Reshaping a nanobody against holo-[acyl-carrier-protein] synthase

The surface this nanobody covers is a patch of helices and short loops, with charged, polar and hydrophobic side chains close together. It belongs to holo-[acyl-carrier-protein] synthase from an unclassified Oleiphilus. Every structure and outcome here is a computed prediction, and none comes from an experiment.

The target sequence: MTVKGIGNDLVEIQRIARSLERYGERFAKRILSPNEFDSFLESNRPDNFLAKRFAVKEAVSKALGTGVSQGITWHDIELAHSVSGQPVAVLHQKAKLKMEEMGAETIHISLSDESGLVSAFAVLS

The starting nanobody: QVQLVESGGGLVQPGRSLRLSCAASGYNSSIYGAAWYRQAPGKQRELVASIYYLGKTKYADSVKGRFTISRDNGKNTVYLQMNSLKPEDTAVYYCNVGNTDYWGQGTQVTVSS

Modelled complex:
Amino acid sequence: MTVKGIGNDLVEIQRIARSLERYGERFAKRILSPNEFDSFLESNRPDNFLAKRFAVKEAVSKALGTGVSQGITWHDIELAHSVSGQPVAVLHQKAKLKMEEMGAETIHISLSDESGLVSAFAVLS
Amino acid sequence: QVQLVESGGGLVQPGRSLRLSCAASGYNSSIYGAAWYRQAPGKQRELVASIYYLGKTKYADSVKGRFTISRDNGKNTVYLQMNSLKPEDTAVYYCNVGNTDYWGQGTQVTVSS
Repeated sequence: MTVKGIGNDLVEIQRIARSLERYGERFAKRILSPNEFDSFLESNRPDNFLAKRFAVKEAVSKALGTGVSQGITWHDIELAHSVSGQPVAVLHQKAKLKMEEMGAETIHISLSDESGLVSAFAVLS
Repeated sequence: QVQLVESGGGLVQPGRSLRLSCAASGYNSSIYGAAWYRQAPGKQRELVASIYYLGKTKYADSVKGRFTISRDNGKNTVYLQMNSLKPEDTAVYYCNVGNTDYWGQGTQVTVSS
């Protein structure tokens, strides 16, 4: 059993809030898929919601070794939750293809937030 | 550092009104989402009212038509207007604004004849 990639990201929630203030919902739509954006509109903690998705997408893109580049978009990496409420990354399009090219079968993520910061961690195996 | 200060609670007779305020300091952007919660002795904290990114509001069934949540981004303040107060509204009221796990000390509302 081999680790194929690893990535982490640390995000200040107020930085995300300032970007949302400056660019409006275009910023949120750039980061969030249509389904994620619908959920964002129903969140009473939208800054936190957006910061968590930003951090996961960054962490996963780092685990892929690409960043959000090389044809991999913000929308190609989604944060979902299992039936038990555990965070799960779902990869689409070129992000999914890159994972397959690396020979990775699973992606694991973990999230934590404290003191206005969000930490996201991703492992491909 | 974000700090929340709830105010406006007190002792009132049934049928009267109160307006609660939640002042947010250290918050460097507009208030995009907020909520009011309440907790009565021996009960779990419950969601009372929410305001969302585009200004949509949602209320617990027990307070619909009587309570109104609003925000004033010029003052970084969230409000809860409570009309037609009932004894079952007696609780400590807490606000939560956009940023996660911070809670203020709350403000006591007591409705008693």

Residues are numbered sequentially along each chain, not by an antibody scheme. At the outset, the binder's first recognition loop, CDR1, meets the target's Gln14, Ala17, Leu20, Glu21 and Asp47. CDR2 reaches Glu25 and the stretch from Phe40 to Asn44, while CDR3 lies by Arg45. Each step makes substitutions in the working design, the best binder so far, and is compared with it.

What does Tyr32Arg/Tyr52Phe, in CDR1 and CDR2, do? Result: it is predicted to strengthen binding greatly, and becomes the working design. Tyr32 packed against the target's Leu20 and Glu21 and hydrogen-bonded to the latter. Arg32 forms salt bridges with Glu21 and Asp47, bonds to the backbone of Ala17, and packs on Ala17 and Leu20. Phe52 covers the target's Glu42, Ser43 and Asn44 just as tyrosine did. A positive charge between two acids is a plausible source of the gain, though the substitutions are not tested separately.

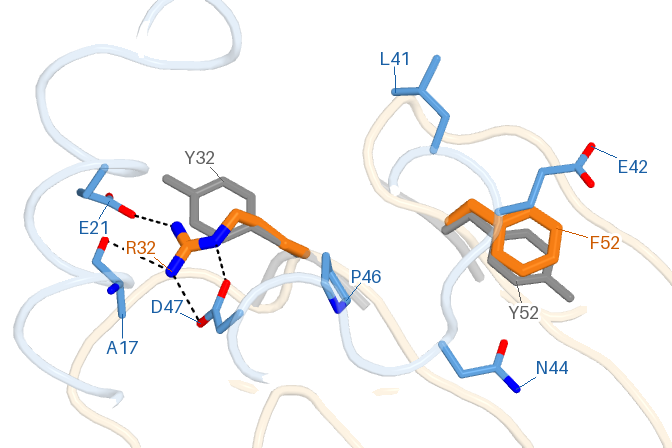
Tyr32Arg/Tyr52Phe, with old side chains in gray, new ones in orange, and target residues including Glu21, Glu42 and Asp47 in blue. Only one of the repeated predictions is pictured each time, with dashes for its possible hydrogen bonds; a bond that most other predictions lack is treated as absent in the text.

How does Tyr27Arg fare in CDR1? Result: computed binding goes down. Tyr27 hydrogen-bonded to the target's Asp47, whereas arginine only grazes Gln14. Backbone-mediated hydrogen bonds from the binder's Ser30, Arg32 and Ala34 disappear too. Having an acid nearby evidently does not guarantee arginine a salt bridge.

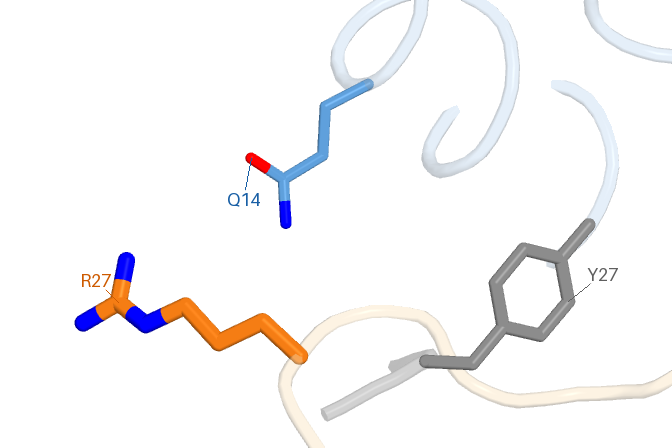
Tyr27Arg near target Gln14, with the old binder laid onto the new pose.

What happens with Arg32Leu/Phe52Asn? Result: the variant is predicted to bind much worse. No reliable pose emerges, so only the old contacts offer clues. Leucine cannot reproduce the salt bridges to the target's Glu21 and Asp47, and asparagine offers far less surface than a phenyl ring to Glu42, Ser43 and Asn44. Either loss could matter.

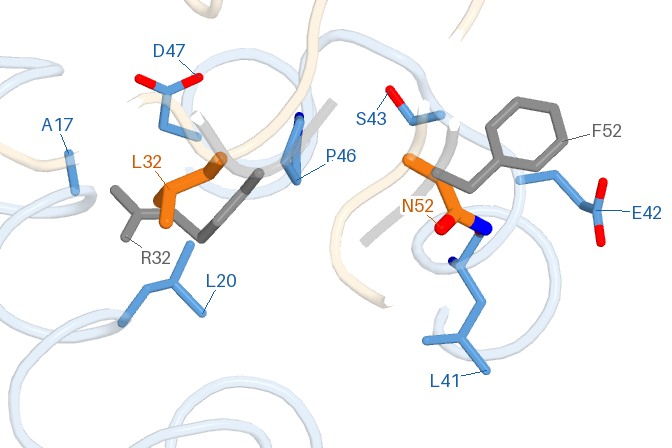
Arg32Leu/Phe52Asn with target residues including Leu20, Glu42 and Asp47.

What is the effect of Ala35Leu/Tyr53Phe? Result: the pair is expected to reduce affinity sharply. Leu35 still rests on the target's Asn44. Phe53 still packs on Glu25, Phe40 and Leu41, but has no hydroxyl to bond to the Glu25 backbone. The binder also loses hydrogen bonds from Ala34 to target Asn44 and from Asn96 to target Arg45. The missing hydroxyl, crowding by leucine, or both may be responsible.

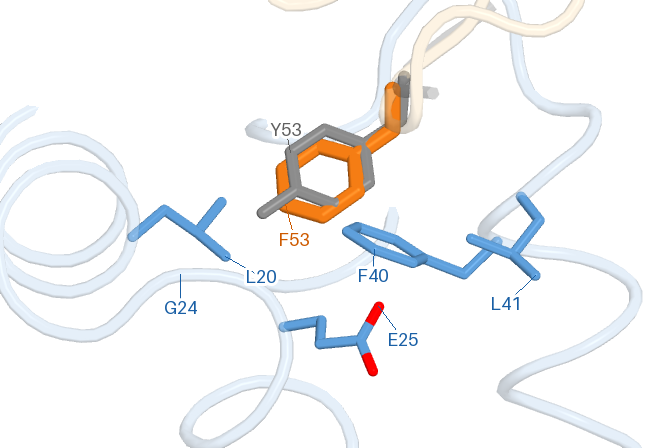
Tyr53Phe beside target Glu25, Phe40 and Leu41.

Does Ser29Thr/Thr100Asn, in CDR1 and CDR3, make a difference? Result: predicted binding is essentially unchanged, and the pair is not kept. Ser29 only brushed the target's Ala17 and Glu21, while threonine, with its extra methyl, packs on both and on Arg18. Position 100 stays marginal to target Arg45. Added contact need not bring a gain.

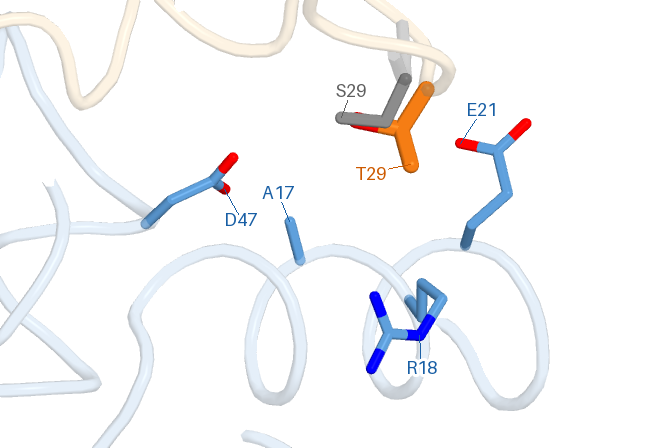
Ser29Thr near target Ala17, Arg18 and Glu21.

What about Tyr27Trp/Arg32Leu, both in CDR1? Result: computed binding falls steeply. The complex cannot be modelled with confidence. Tryptophan lacks the hydroxyl with which Tyr27 can bond to the target's Asp47, and leucine again removes the salt bridges at 32. That casts suspicion on Leu32, although it never appears alone.

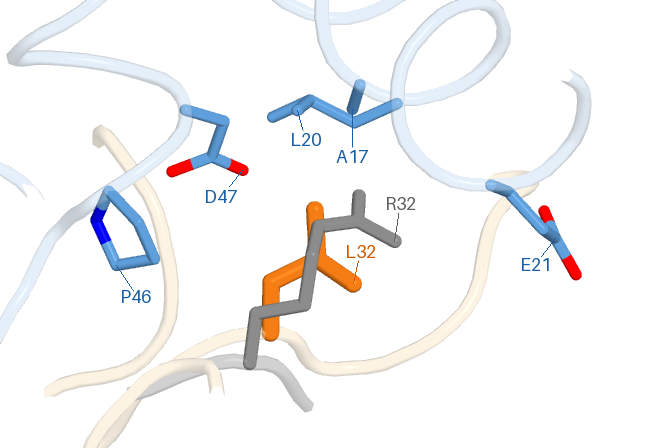
Arg32Leu with target Ala17, Glu21 and Asp47 among the residues drawn.

How does CDR3 respond to Gly98Lys/Thr100Ser? Result: this is predicted to diminish binding considerably. Gly98 lay lightly against the target's Asn44 and Arg45. Lysine packs on Asn44 and hydrogen-bonds to it, while Ser100 makes no lasting contact. The pose shifts, and the binder's Tyr27, Ser30 and Ala34 lose hydrogen bonds to the target. Fitting in a long side chain may cost more than its new bond returns.

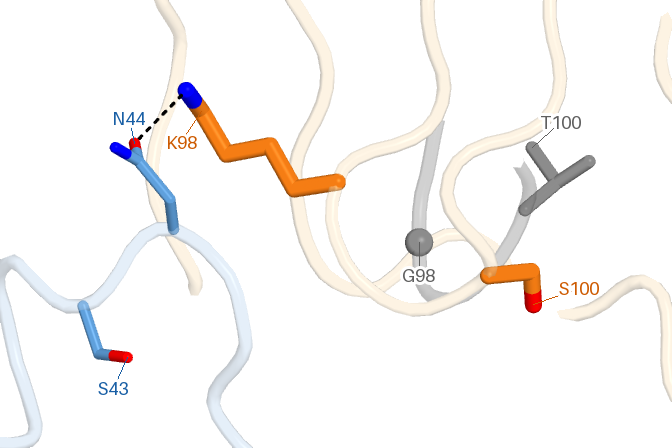
Gly98Lys/Thr100Ser near target Ser43 and Asn44, with the old binder laid onto the new pose.

What comes of Arg32Tyr/Asn99Asp? Result: the variant is predicted to bind better, and takes over as the working design. The restored Tyr32 gives up arginine's salt bridges and only skims the target's Asn44 and Pro46. Position 99 leaves target Ile13 to pack on Asn44 and hydrogen-bond to it. The binder shifts, losing hydrogen bonds from Tyr27 and Ser30 but bringing its Ile31 onto the target's Ala17, Leu20 and Glu21. This new packing may make up for the lost charge pairs. Arg32 is dispensable, at least alongside Asp99.

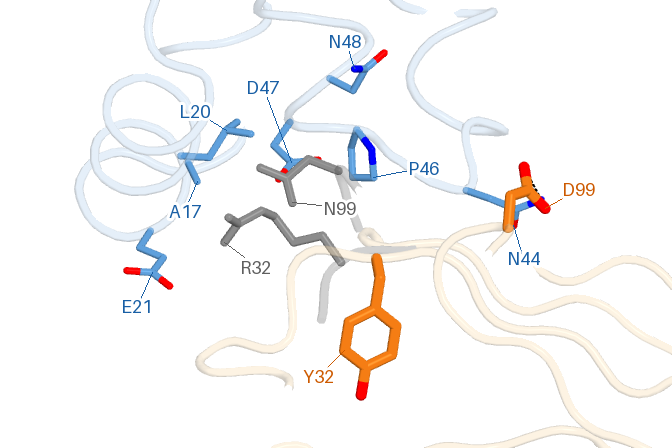
Arg32Tyr/Asn99Asp with target residues including Glu21, Asn44 and Asp47.

What does Gly98Glu do on its own? Result: it is expected to reduce affinity severely. The variant has no dependable pose, even though the target's Arg45 is nearby as a potential partner. With both lysine and glutamate faring poorly, the likelier issue is space or glycine's backbone flexibility, not charge.

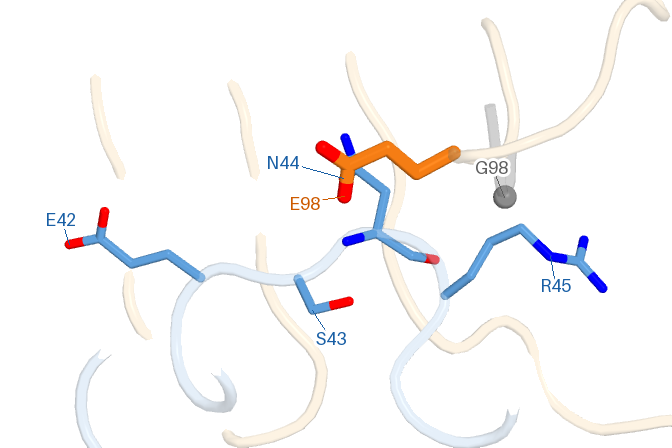
Gly98Glu near target Asn44 and Arg45, with the variant laid onto the earlier pose.

And Lys56Asn/Asp99His, in CDR2 and CDR3? Result: the pair is predicted to weaken binding. Lys56 formed a salt bridge with the target's Glu42, and asparagine finds no steady partner. His99 abandons target Asn44 for Ile13 and Gly116, bonding to the latter's backbone. As the pose moves, the binder's Tyr27 regains its bond to target Asp47, but Ile31 loses its recent packing. Undoing that arrangement may explain the decline.

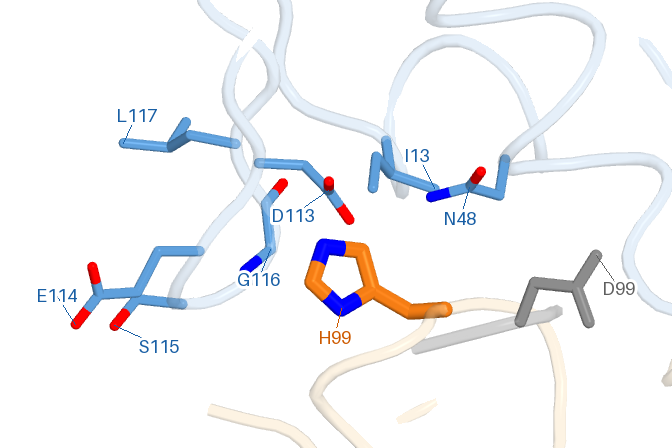
Asp99His near target Ile13 and Gly116, with the old binder laid onto the new pose.

How does Ile31Leu/Phe52Met turn out? Result: computed binding drops a long way. The model settles on no trustworthy pose. Ile31 was nestled among the target's Ala17, Leu20, Glu21, Pro46 and Asp47, and Phe52 spanned Leu41 to Asn44. Both replacements remain hydrophobic, which suggests that shape matters at one or both sites.

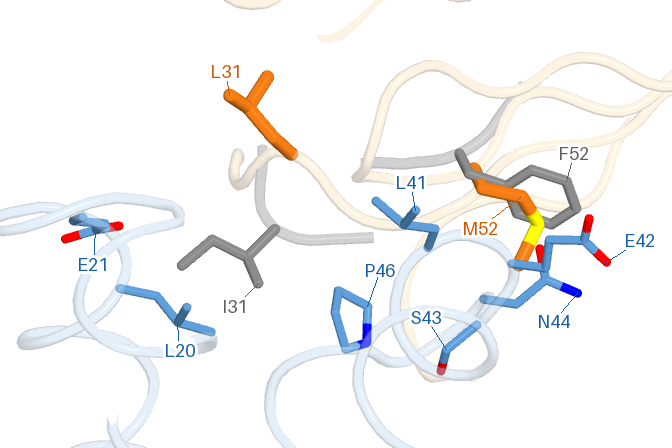
Ile31Leu/Phe52Met near target Leu20, Leu41 and Pro46, with the variant laid onto the earlier pose.

What follows from Ile31Val/Tyr53Asn? Result: this variant is predicted to bind far worse. Its placement on the target is uncertain. Valine trims a carbon from the well-packed Ile31, and asparagine removes the ring that lay on the target's Pro46. Less hydrophobic cover is a reasonable explanation, but the blame cannot be divided.

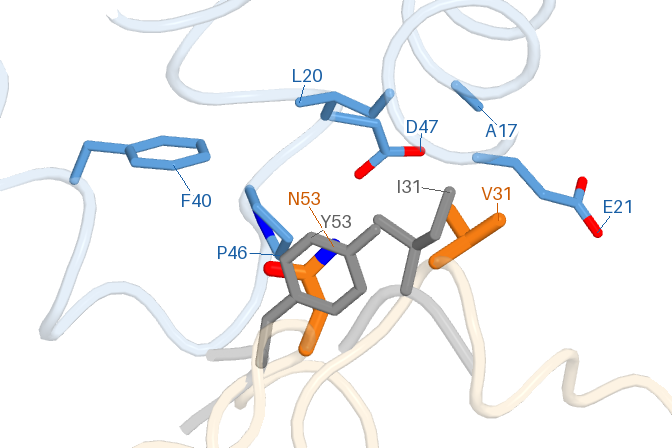
Ile31Val/Tyr53Asn with target residues including Leu20, Phe40 and Pro46.

What does Leu54Ile/Lys56Asp do to CDR2? Result: it is predicted to diminish binding heavily. No convincing complex is found. Leu54 fitted against the target's Glu25, Phe37, Phe40 and Leu41, where isoleucine's different branching may sit poorly. Aspartate also puts a negative charge where lysine paired with target Glu42.

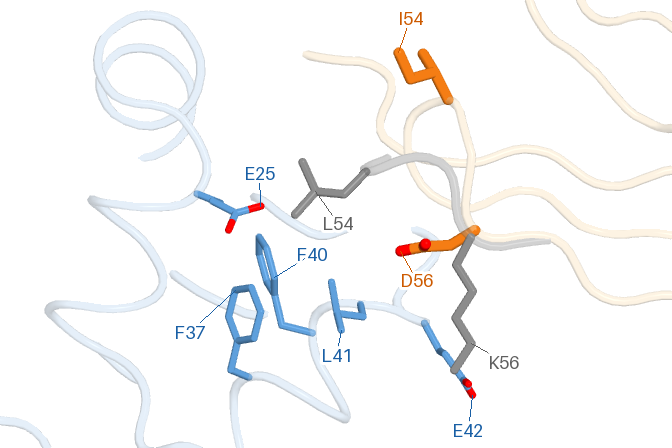
Leu54Ile/Lys56Asp near target Phe37, Leu41 and Glu42, with the variant laid onto the earlier pose.

What about Lys56Glu alone? Result: computed binding goes down sharply. This single substitution is enough to leave the binder without a credible pose. The salt bridge to the target's Glu42 would become a meeting of like charges, a repulsion that could also account for the Asp56 variant.

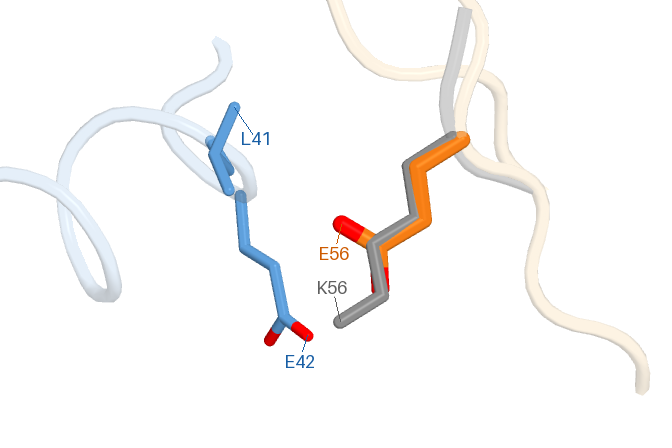
Lys56Glu by target Leu41 and Glu42, with the variant laid onto the earlier pose.

What does Ala34Val bring to CDR1? Result: it is expected to enhance affinity, and joins the working design. Valine, like alanine, scarcely reaches the target's Asn44, so direct contact does not explain the gain. Elsewhere, the binder's Tyr27 and Asn28 gain hydrogen bonds to target Gln14, while Ile31 loses some packing and Asp99 its bond to target Asn44. The larger side chain may act by adjusting how the loop sits.

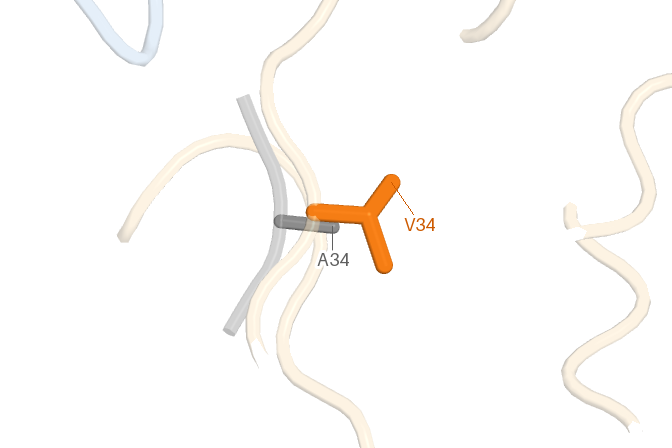
Ala34Val, with no target residue close enough to be drawn.

How does Lys56Val compare? Result: predicted binding stays about level, so lysine is retained. Valine gives up the salt bridge to the target's Glu42 and packs on Leu41 instead. The bridge therefore looks replaceable, and the trouble with acids here is more probably repulsion than the mere loss of lysine.

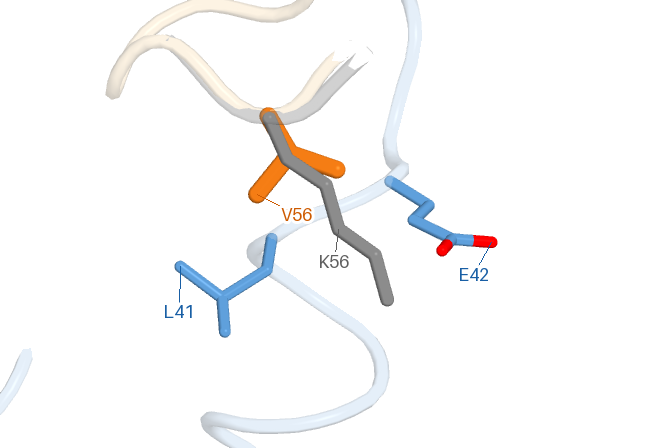
Lys56Val beside target Leu41 and Glu42.

What happens with Tyr32Lys/Thr100Trp? Result: the pair is predicted to weaken binding substantially. Tyr32 had come to pack on the target's Arg45, whereas lysine forms a salt bridge with Asp47. Trp100 finds no stable contact, and the binder's Tyr27 and Asn28 lose their hold on target Gln14. Whichever substitution is responsible, the new charge pair does not compensate.

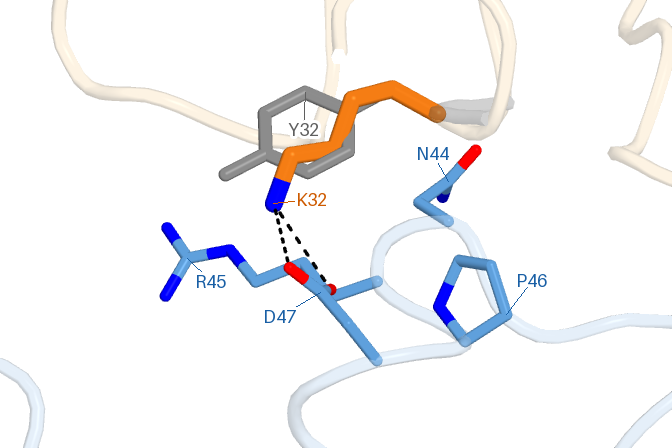
Tyr32Lys near target Arg45 and Asp47.

What is the effect of Phe52Asp? Result: it is expected to reduce affinity greatly. No pose can be assigned with confidence. Phenylalanine lay across the target's Leu41, Glu42 and Ser43. Aspartate removes that broad face and brings an acid close to Glu42, and both effects probably hurt.

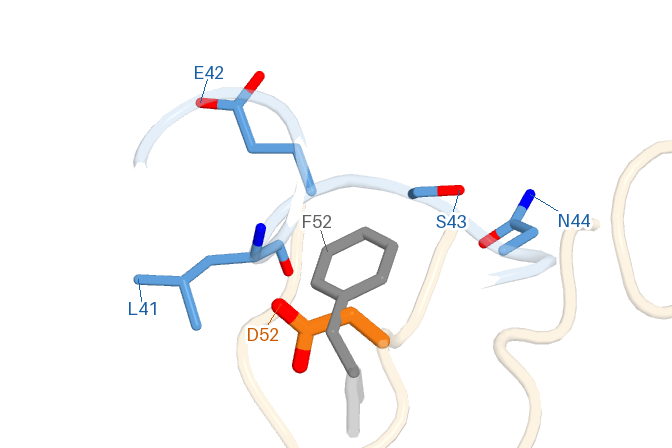
Phe52Asp with target Leu41, Glu42, Ser43 and Asn44.

How does Tyr27Asp/Leu54Pro fare? Result: the variant is predicted to bind much worse. It adopts a different pose, in which Asp27 has no regular partner in place of tyrosine's contact with the target's Gln14. Pro54 touches target Glu21, away from the Phe37, Phe40 and Leu41 cluster that leucine covered. Two anchors go at once, and proline may also distort CDR2.

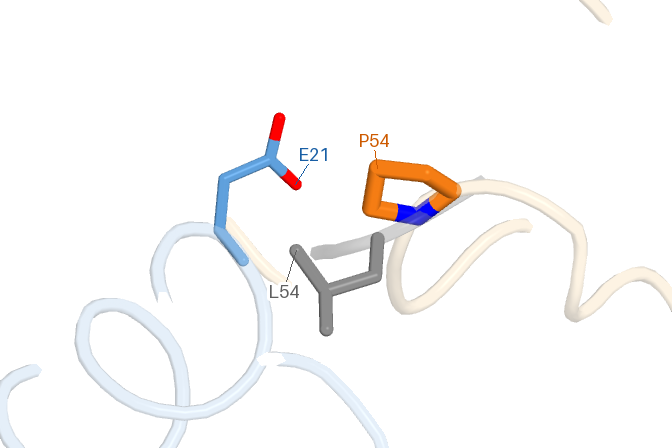
Leu54Pro near target Glu21, with the old binder laid onto the new pose.

The best design overall carries Ala34Val/Tyr52Phe/Asn99Asp, with position 32 back at its original tyrosine. It is predicted to bind far better than the starting nanobody, and its interface is modelled with confidence.

Its sequence: QVQLVESGGGLVQPGRSLRLSCAASGYNSSIYGVAWYRQAPGKQRELVASIFYLGKTKYADSVKGRFTISRDNGKNTVYLQMNSLKPEDTAVYYCNVGDTDYWGQGTQVTVSS

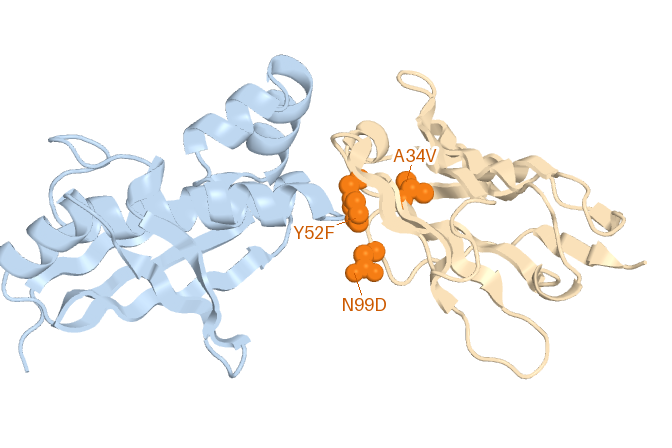
The whole final complex, with the target in pale blue, the binder in pale orange, and side chains that differ from the start as orange spheres.

What does this target want from a binder? The predictions favor well-fitted hydrophobic side chains at the center: Phe52 across the target's Leu41 to Ser43, Tyr53 on Leu20, Phe40 and Pro46, Leu54 on Phe37, Phe40 and Leu41, and Ile31 on Ala17, Pro46 and Asp47. The evidence is most direct for position 52, since the others change only in pairs.

Around that center, the models favor hydrogen bonding from the binder's Tyr27 and Asn28 to target Gln14, with valine at 34 as likely support. The target's Asn44 and Arg45 meet the backbones of the binder's Gly33 and Gly98 and the side chains of Tyr32 and Asp99. Lys56 and Lys58 of the binder pair with target Glu42, although valine serves about as well at 56. The predictions argue against acids at 52 or 56, long side chains at 98, arginine at 27, and chasing an extra salt bridge or hydrogen bond at the expense of the surrounding fit.